The target is a phosphoesterase from an Acidobacteriota bacterium.

Target sequence: MLIGVLSDSHGRLEPLAEAAEVFSSRGVHTLIHCGDITTPEVVEALGNFEVHWVFGNCDWDEDPLRAAMSRHGHTCHGVRGELDVVGRRLGFTHGHRYELFQTMVTSGEYDVVFHGHTHIRRDEVEHGTRVICPGALHHAEPPGCLVLTVPELKAEWVDLVG

Starting nanobody, numbered sequentially along the chain: QVQLVESGGGLVQTGGSLRLSCAASGRTSSIMAMGWFRQAPGKEREFVSSIRWYTGRTFYANSVKGRFTISRDNAKNTVYLQMNSLKAEDTAVYYCAAVPAVLLRPDLPEKYNYWGQGTQVTVSS

Predicted structure:
Amino acid sequence: MLIGVLSDSHGRLEPLAEAAEVFSSRGVHTLIHCGDITTPEVVEALGNFEVHWVFGNCDWDEDPLRAAMSRHGHTCHGVRGELDVVGRRLGFTHGHRYELFQTMVTSGEYDVVFHGHTHIRRDEVEHGTRVICPGALHHAEPPGCLVLTVPELKAEWVDLVG
Amino acid sequence: QVQLVESGGGLVQTGGSLRLSCAASGRTSSIMAMGWFRQAPGKEREFVSSIRWYTGRTFYANSVKGRFTISRDNAKNTVYLQMNSLKAEDTAVYYCAAVPAVLLRPDLPEKYNYWGQGTQVTVSS
């Protein structure tokens, strides 16, 4: 099963469309977005995917974001997301709430914890838990996203042109 | 709200060409895809072609591949349909459509949120 992971869209529809093209062309249907969505247009643009969202520190006005997510049948996880996929336990959060992030990575509850916020790609072990950041769609060099193969948990990074 | 206005329809002989245009106005910054559908008398509206707005990827119905070309001018918020080698079965009202989402099924009319009024294309033998 393929899962797309992206983060930090910051309302930028062009790199978002590039990421969505990658996901669509690879047959990815389920997405995890790690926050800093900023505008409901980002949610609308991904409306045809099955998307799991968390909020980041730039998601000031949650109400229009939640409304768009609900309209498309997406799942809004608030600040802490969880997904069980083919027996793999995936946690995700934006990462701006450091104590929450530390709670997740030290809990033993997840095979992988995804985060955003730093705009920097990451794949390493922290406190015995694998931690992955997909990078960002905005203010990243390069902008990028991630395709995850489950249950193998194989991560493939995808550079976007922008 | 997005408004779509088609132009370029008309009467043409079999084997001829026409170029359709569809200009978008209003909240055009949210457009993620635009496309063309057509409807002949007594038939259901059918997919012709579409283009993903930001990436430029195109899709065509099998009946028009090799004869029709969709293109875009993002600065003018306009999509074009170049129709070559026209056949009698291409006679229809052609509708422009737009959507603020990346389409997984660009051939499904119910996935499009905004529609133009249509422009008549008539191919005479």
């Amino acid at each position: 099963m393929l899962i797309g992971v992206l983060s930090d869209s910051h309302g930028r529809l062009e790199p978002l469309a590039e990421a969505a093209e990658v996901f669509s062309s690879r047959g990815v249907h389920t997405l995890i977005h790690c926050g800093d969505i900023t505008t409901p247009e980002v949610v609308e643009a991904l409306g045809n995917f099955e998307v799991h969202w968390v909020f980041g520190n730039c998601d000031w006005d949650e109400d229009p974001l939640r409304a768009a997510m609900s309209r498309h049948g997406h799942t809004c996880h608030g600040v802490r997301g969880e997904l069980d996929v083919v027996g793999r336990r995936l946690g995700f959060t934006h990462g701006h709430r450091y104590e929450l992030f530390q709670t997740m990575v030290t809990s033993g509850e997840y095979d992988v914890v995804f985060h955003g916020h730093t705009h920097i790609r990451r794949d390493e072990v922290e406190h015995g838990t694998r931690v992955i950041c997909p990078g960002a769609l905005h203010h990243a060099e390069p902008p990028g996203c991630l395709v995850l193969t489950v249950p193998e948990l194989k991560a493939e990074w995808v550079d976007l042109v922008g | 709200q997005v408004q779509l206005v088609e132009s370029g329809g008309g009467l043409v002989q079999t084997g001829g060409s026409l170029r359709l245009s569809c200009a978008a106005s209003g909240r055009t910054s949210s457009i993620m895809a635009m496309g063309w559908f057509r409807q002949a008398p007594g038939k259901e509206r059918e997919f012709v072609s579409s283009i993903r707005w930001y990436t430029g990827r195109t899709f065509y119905a099998n009946s028009v591949k090799g004869r029709f070309t969709i293109s875009r001018d993002n600065a003018k918020n306009t999509v074009y349909l170049q129709m070559n080698s026209l056949k009698a079965e291409d006679t229809a009202v052609y509708y422009c459509a737009a959507v603020p989402a990346v389409l997984l099924r660009p051939d499904l009319p119910e996935k499009y949120n905004y529609w133009g009024q249509g422009t008549q294309v008539t191919v005479s033998s």

Nothing here is measured: all structures and effects on binding are computed predictions.

## Mutant 1: Y54I

The binder's Y54, in CDR2, rests against target helix residues L13, E14 and A17. If we introduce Y54I, does binding go down?

Prediction: Yes, it drops sharply. Isoleucine keeps the target's E14 and A17 but misses L13, and binder V102 loses contact with target F49. The shorter, branched side chain probably cannot cover the patch as the ring does. The starting design remains the current lead.

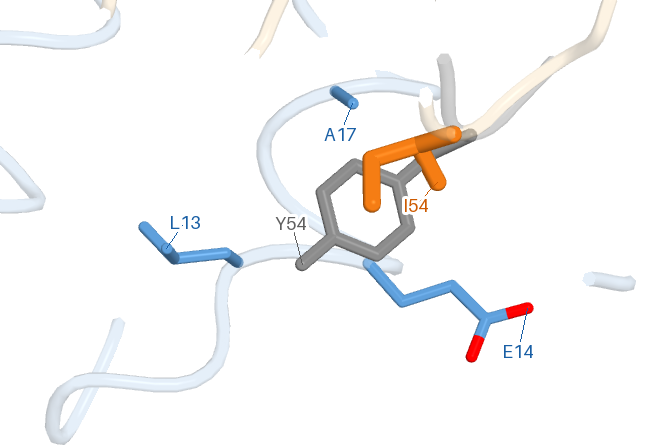
Y54I beside target L13, E14 and A17, with the old side chain gray, the new one orange and target residues blue. Dashes in these pictures mark polar contacts in a single prediction; the discussion ignores those that don't recur across predictions.

## Mutant 2: R27N

In CDR1, R27 forms a salt bridge with target E41. Is the R27N mutant a stronger or weaker binder than the current lead?

Prediction: Much weaker. No reliable binding arrangement emerges. Asparagine is short and neutral, so loss of the charge pair is a plausible cause. R27 stays.

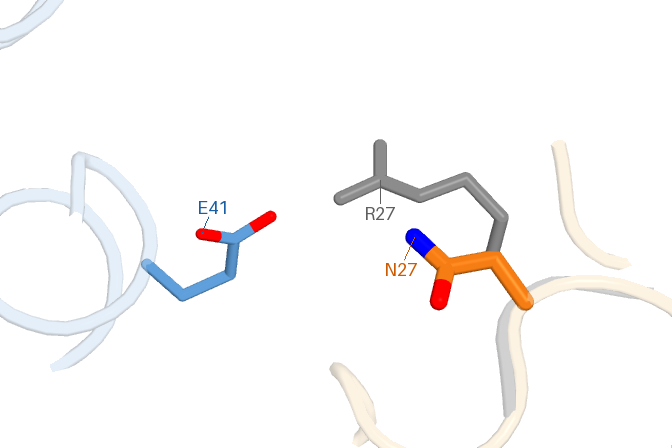
R27N laid onto the earlier design's pose, with target E41.

## Mutant 3: R57F

R57, in CDR2, lies against target E21 and pairs with its charge. Does R57F help or harm binding?

Prediction: It harms it badly. The mutant cannot be placed on the target with confidence, so its contacts are unknown. A bulky nonpolar ring may be a poor neighbour for glutamate. The swap is dropped.

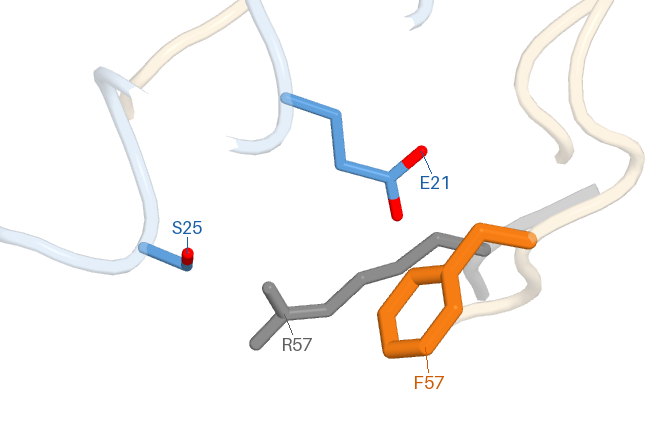
R57F with target E21 and S25.

## Mutant 4: V99T

V99, in CDR3, has no consistent contact with the target. If V99T were made, would you call the result a stronger or weaker binder?

Prediction: Stronger. T99 has no steady partner either, and packing is lost between binder A101 and target A45, and between binder V102 and target F49. The contacts do not explain the gain. V99T becomes the current lead.

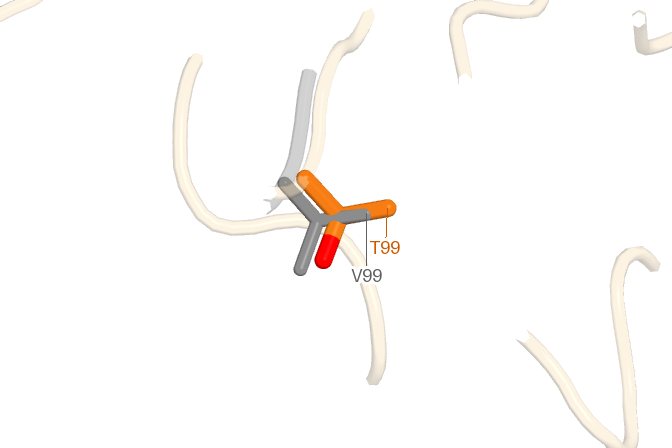
V99T, with no target residue near enough to be drawn.

## Mutant 5: A101L

In the current lead, CDR3 residue A101 only grazes target E44, A45 and N48. Does A101L reduce affinity?

Prediction: Yes, it reduces it greatly. Leucine settles against target G47, binder V102 regains target F49, and binder K111 hydrogen-bonds to target N48. However, binder R52 loses its hydrogen bond to target S24. The extra bulk may shift the binder into a poorer fit despite the added contacts. A101 stays.

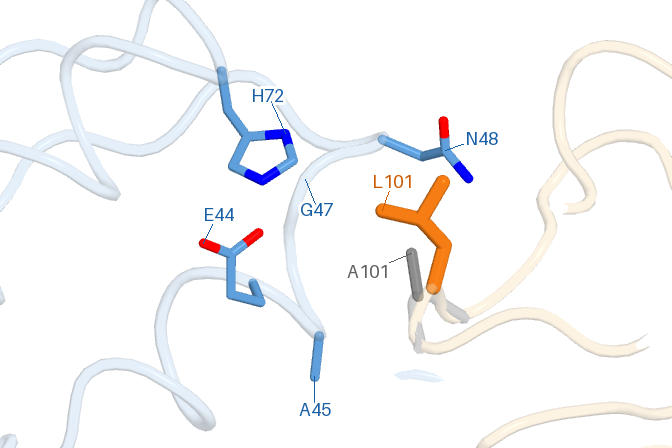
A101L with target E44, A45, G47, N48 and H72.

## Mutant 6: V102L

The side chain of V102, in CDR3, sits against target A20, while its backbone hydrogen-bonds to the target's N48 and A45 backbone. Would you expect V102L to destabilise the complex?

Prediction: Yes, the complex is likely much less stable. Leucine keeps those contacts and also reaches target E21 and F49, so no lost contact accounts for the result. With the backbone held in place, a larger side chain may crowd the site. The current lead keeps valine.

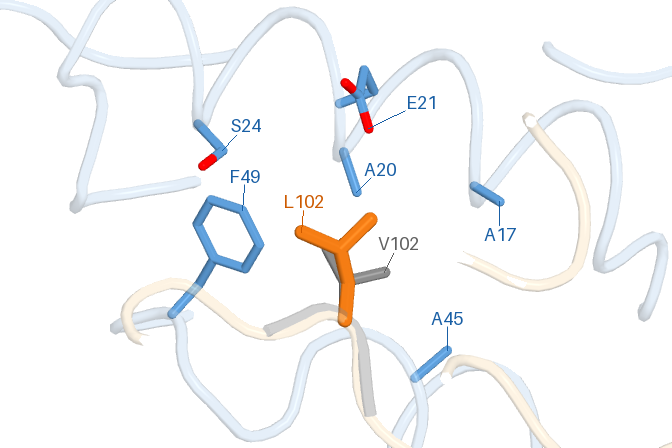
V102L among target A17, A20, E21, S24, A45 and F49.

## Mutant 7: P100R

P100, in CDR3, just brushes target E44 and A45. If we introduce P100R, does binding go down?

Prediction: No, it holds about steady. Arginine lies along target E44 and forms a salt bridge with it, and a backbone hydrogen bond forms with target A45. Losing proline's rigidity may offset these gains. The swap is not carried forward.

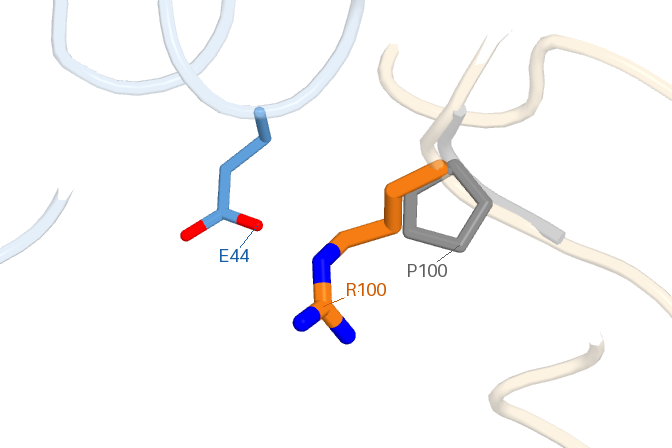
P100R with target E44.

## Mutant 8: L104S

CDR3 residue L104 nestles against target S24, N48 and F49. Is the L104S mutant a stronger or weaker binder than the current lead?

Prediction: Far weaker. Serine retains only a glancing contact with target S24. It is probably too small and polar to cover the surface between the target's helix and its F49 loop. L104 stays.

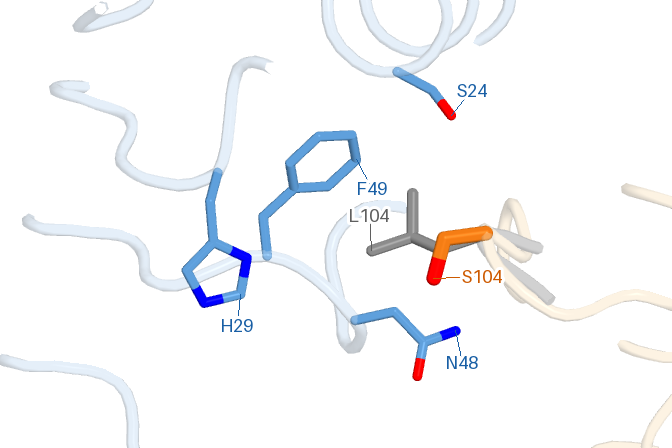
L104S with target S24, H29, N48 and F49.

## Mutant 9: R52G

R52, in CDR2, presses against target E21, forms a salt bridge with it and hydrogen-bonds to target S24. Does R52G help or harm binding?

Prediction: It helps. Glycine gives up those interactions and hardly reaches target E21, but binder T55 now meets target A17. Removing the long side chain may let CDR2 settle closer to the helix. The current lead becomes R52G+V99T.

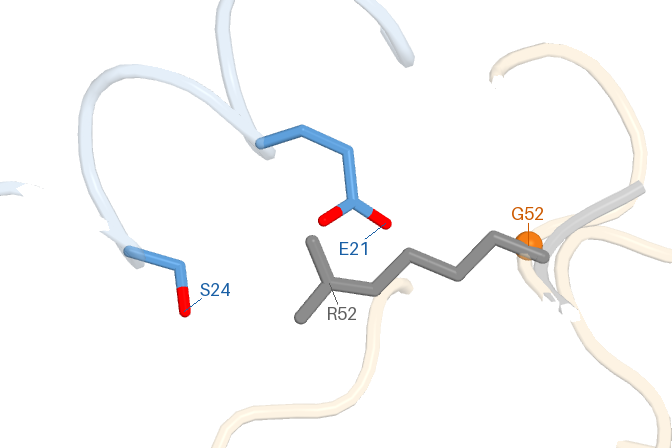
R52G with target E21 and S24.

## Mutant 10: G52I

The binder's G52 makes only faint contact with target E21. If G52I were made, would you call the result a stronger or weaker binder?

Prediction: Much weaker. Isoleucine rests on target E21, but binder R57 no longer lies against that residue, and binder T55 loses target A17. Bulk here seems to hold the loop away. Arginine may have partly repaid that cost with polar bonds, which isoleucine cannot do. G52 stays.

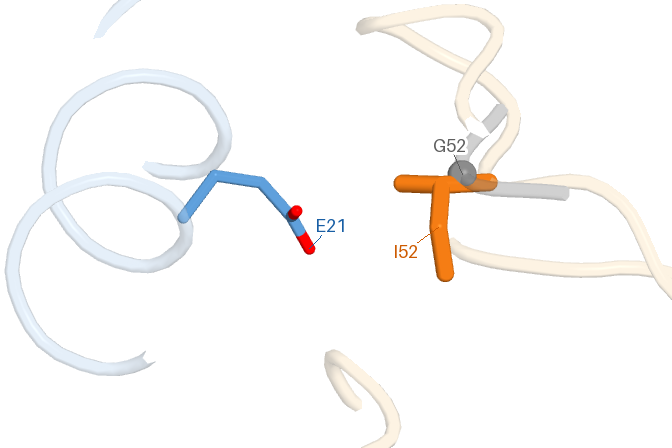
G52I with target E21.

## Mutant 11: K111Q

K111, in CDR3, skims target N48. Does K111Q reduce affinity?

Prediction: No, it raises it. Glutamine makes fuller contact with target N48, and its neutral amide may suit that uncharged polar neighbour better than lysine's charge does. The current lead is now R52G+V99T+K111Q.

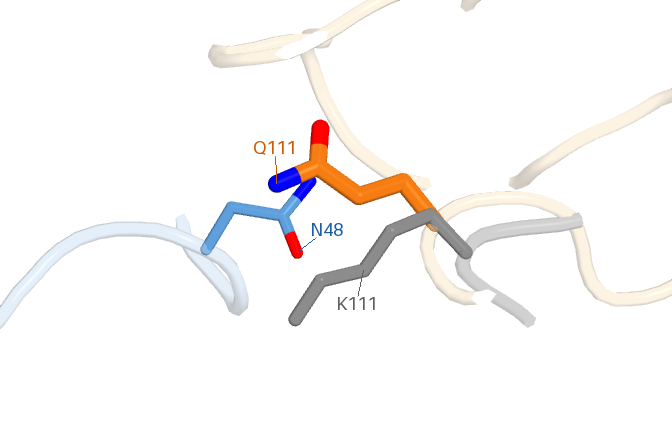
K111Q with target N48.

## Mutant 12: S30T

S30, in CDR1, has no lasting contact with the target. Would you expect S30T to destabilise the complex?

Prediction: No, stability likely stays about the same. Threonine just reaches target E41, probably too lightly to matter. The current lead is unchanged.

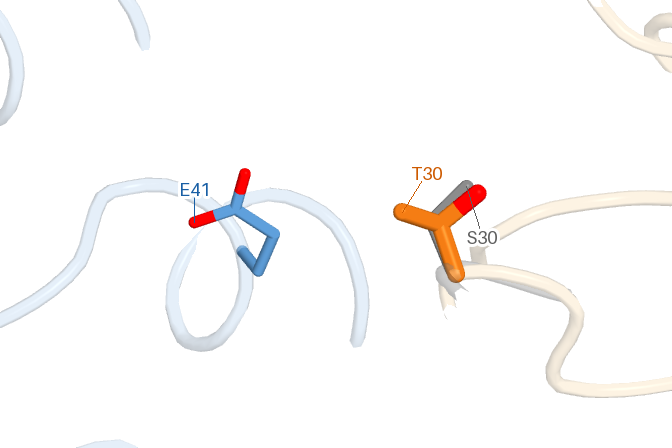
S30T with target E41.

## Mutant 13: Y54F

The binder's Y54 still covers target L13, E14 and A17. If we introduce Y54F, does binding go down?

Prediction: No, it holds roughly steady. Phenylalanine covers the same residues, suggesting that the ring does the work and the hydroxyl adds little. The current lead keeps tyrosine.

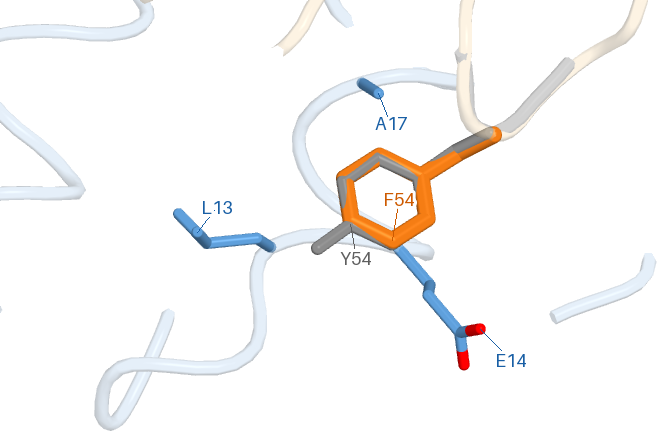
Y54F with target L13, E14 and A17.

## Mutant 14: Y54N

Y54N puts a small amide in place of the binder's ring over target L13, E14 and A17. Is this mutant a stronger or weaker binder than the current lead?

Prediction: Weaker. Asparagine keeps target E14 and A17 but loses L13. Binder M32 picks up that leucine, while binder T55 loses target A17. As with isoleucine, the likely problem is a side chain that cannot span the patch. The swap is dropped.

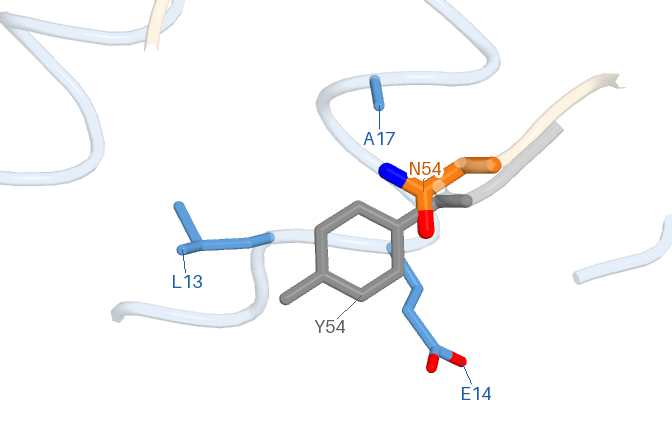
Y54N with target L13, E14 and A17.

## Mutant 15: R57N

In the current lead, R57 lies against target E21 and hydrogen-bonds to its backbone. Does R57N help or harm binding?

Prediction: Neither, really. Asparagine also hydrogen-bonds to target E21, so a neutral polar group appears sufficient. Phenylalanine's side chain offers no such bond, which may explain its poor showing, although it was tried in the starting design. R57 stays.

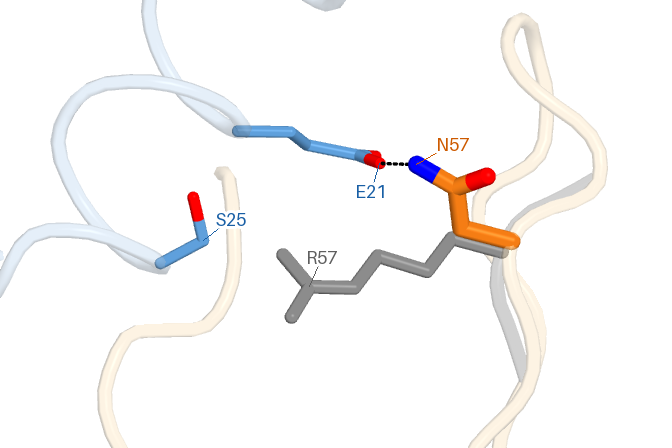
R57N with target E21 and S25.

## The final design

The best design overall is R52G+V99T+K111Q. It is predicted to bind far better than the starting nanobody, and its interface is modelled with confidence.

Final sequence: QVQLVESGGGLVQTGGSLRLSCAASGRTSSIMAMGWFRQAPGKEREFVSSIGWYTGRTFYANSVKGRFTISRDNAKNTVYLQMNSLKAEDTAVYYCAATPAVLLRPDLPEQYNYWGQGTQVTVSS

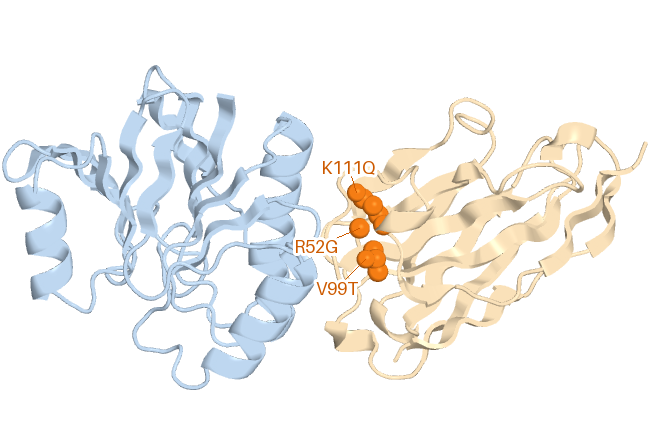
The whole final complex, with the target pale blue, the binder pale orange and the swaps R52G+V99T+K111Q as orange spheres.

## What this target wants

Along the target helix from L13 to S24, the predictions favor a close-fitting CDR2. Binder position 54 does best with an aromatic ring that reaches target L13, and position 52 with glycine, which appears to let T55 meet target A17. At position 57, either arginine or asparagine can supply a hydrogen bond to target E21. In CDR1, the predictions favor keeping R27 opposite target E41. Binder M32 touches target A17 and A45, but its importance is untested.

Around target A45, N48 and F49, they favor CDR3 side chains of well-matched size: a small alanine at 101, valine at 102 with its backbone hydrogen bonds, a hydrophobic leucine at 104 and a neutral glutamine at 111. Threonine is preferred to valine at 99 for reasons the contacts do not reveal.

The predictions argue against adding bulk at binder positions 52, 101 and 102, placing a nonpolar ring at 57, or trading R27, Y54 or L104 for small polar residues. On this surface, they appear to reward a good fit more than extra contacts or salt bridges.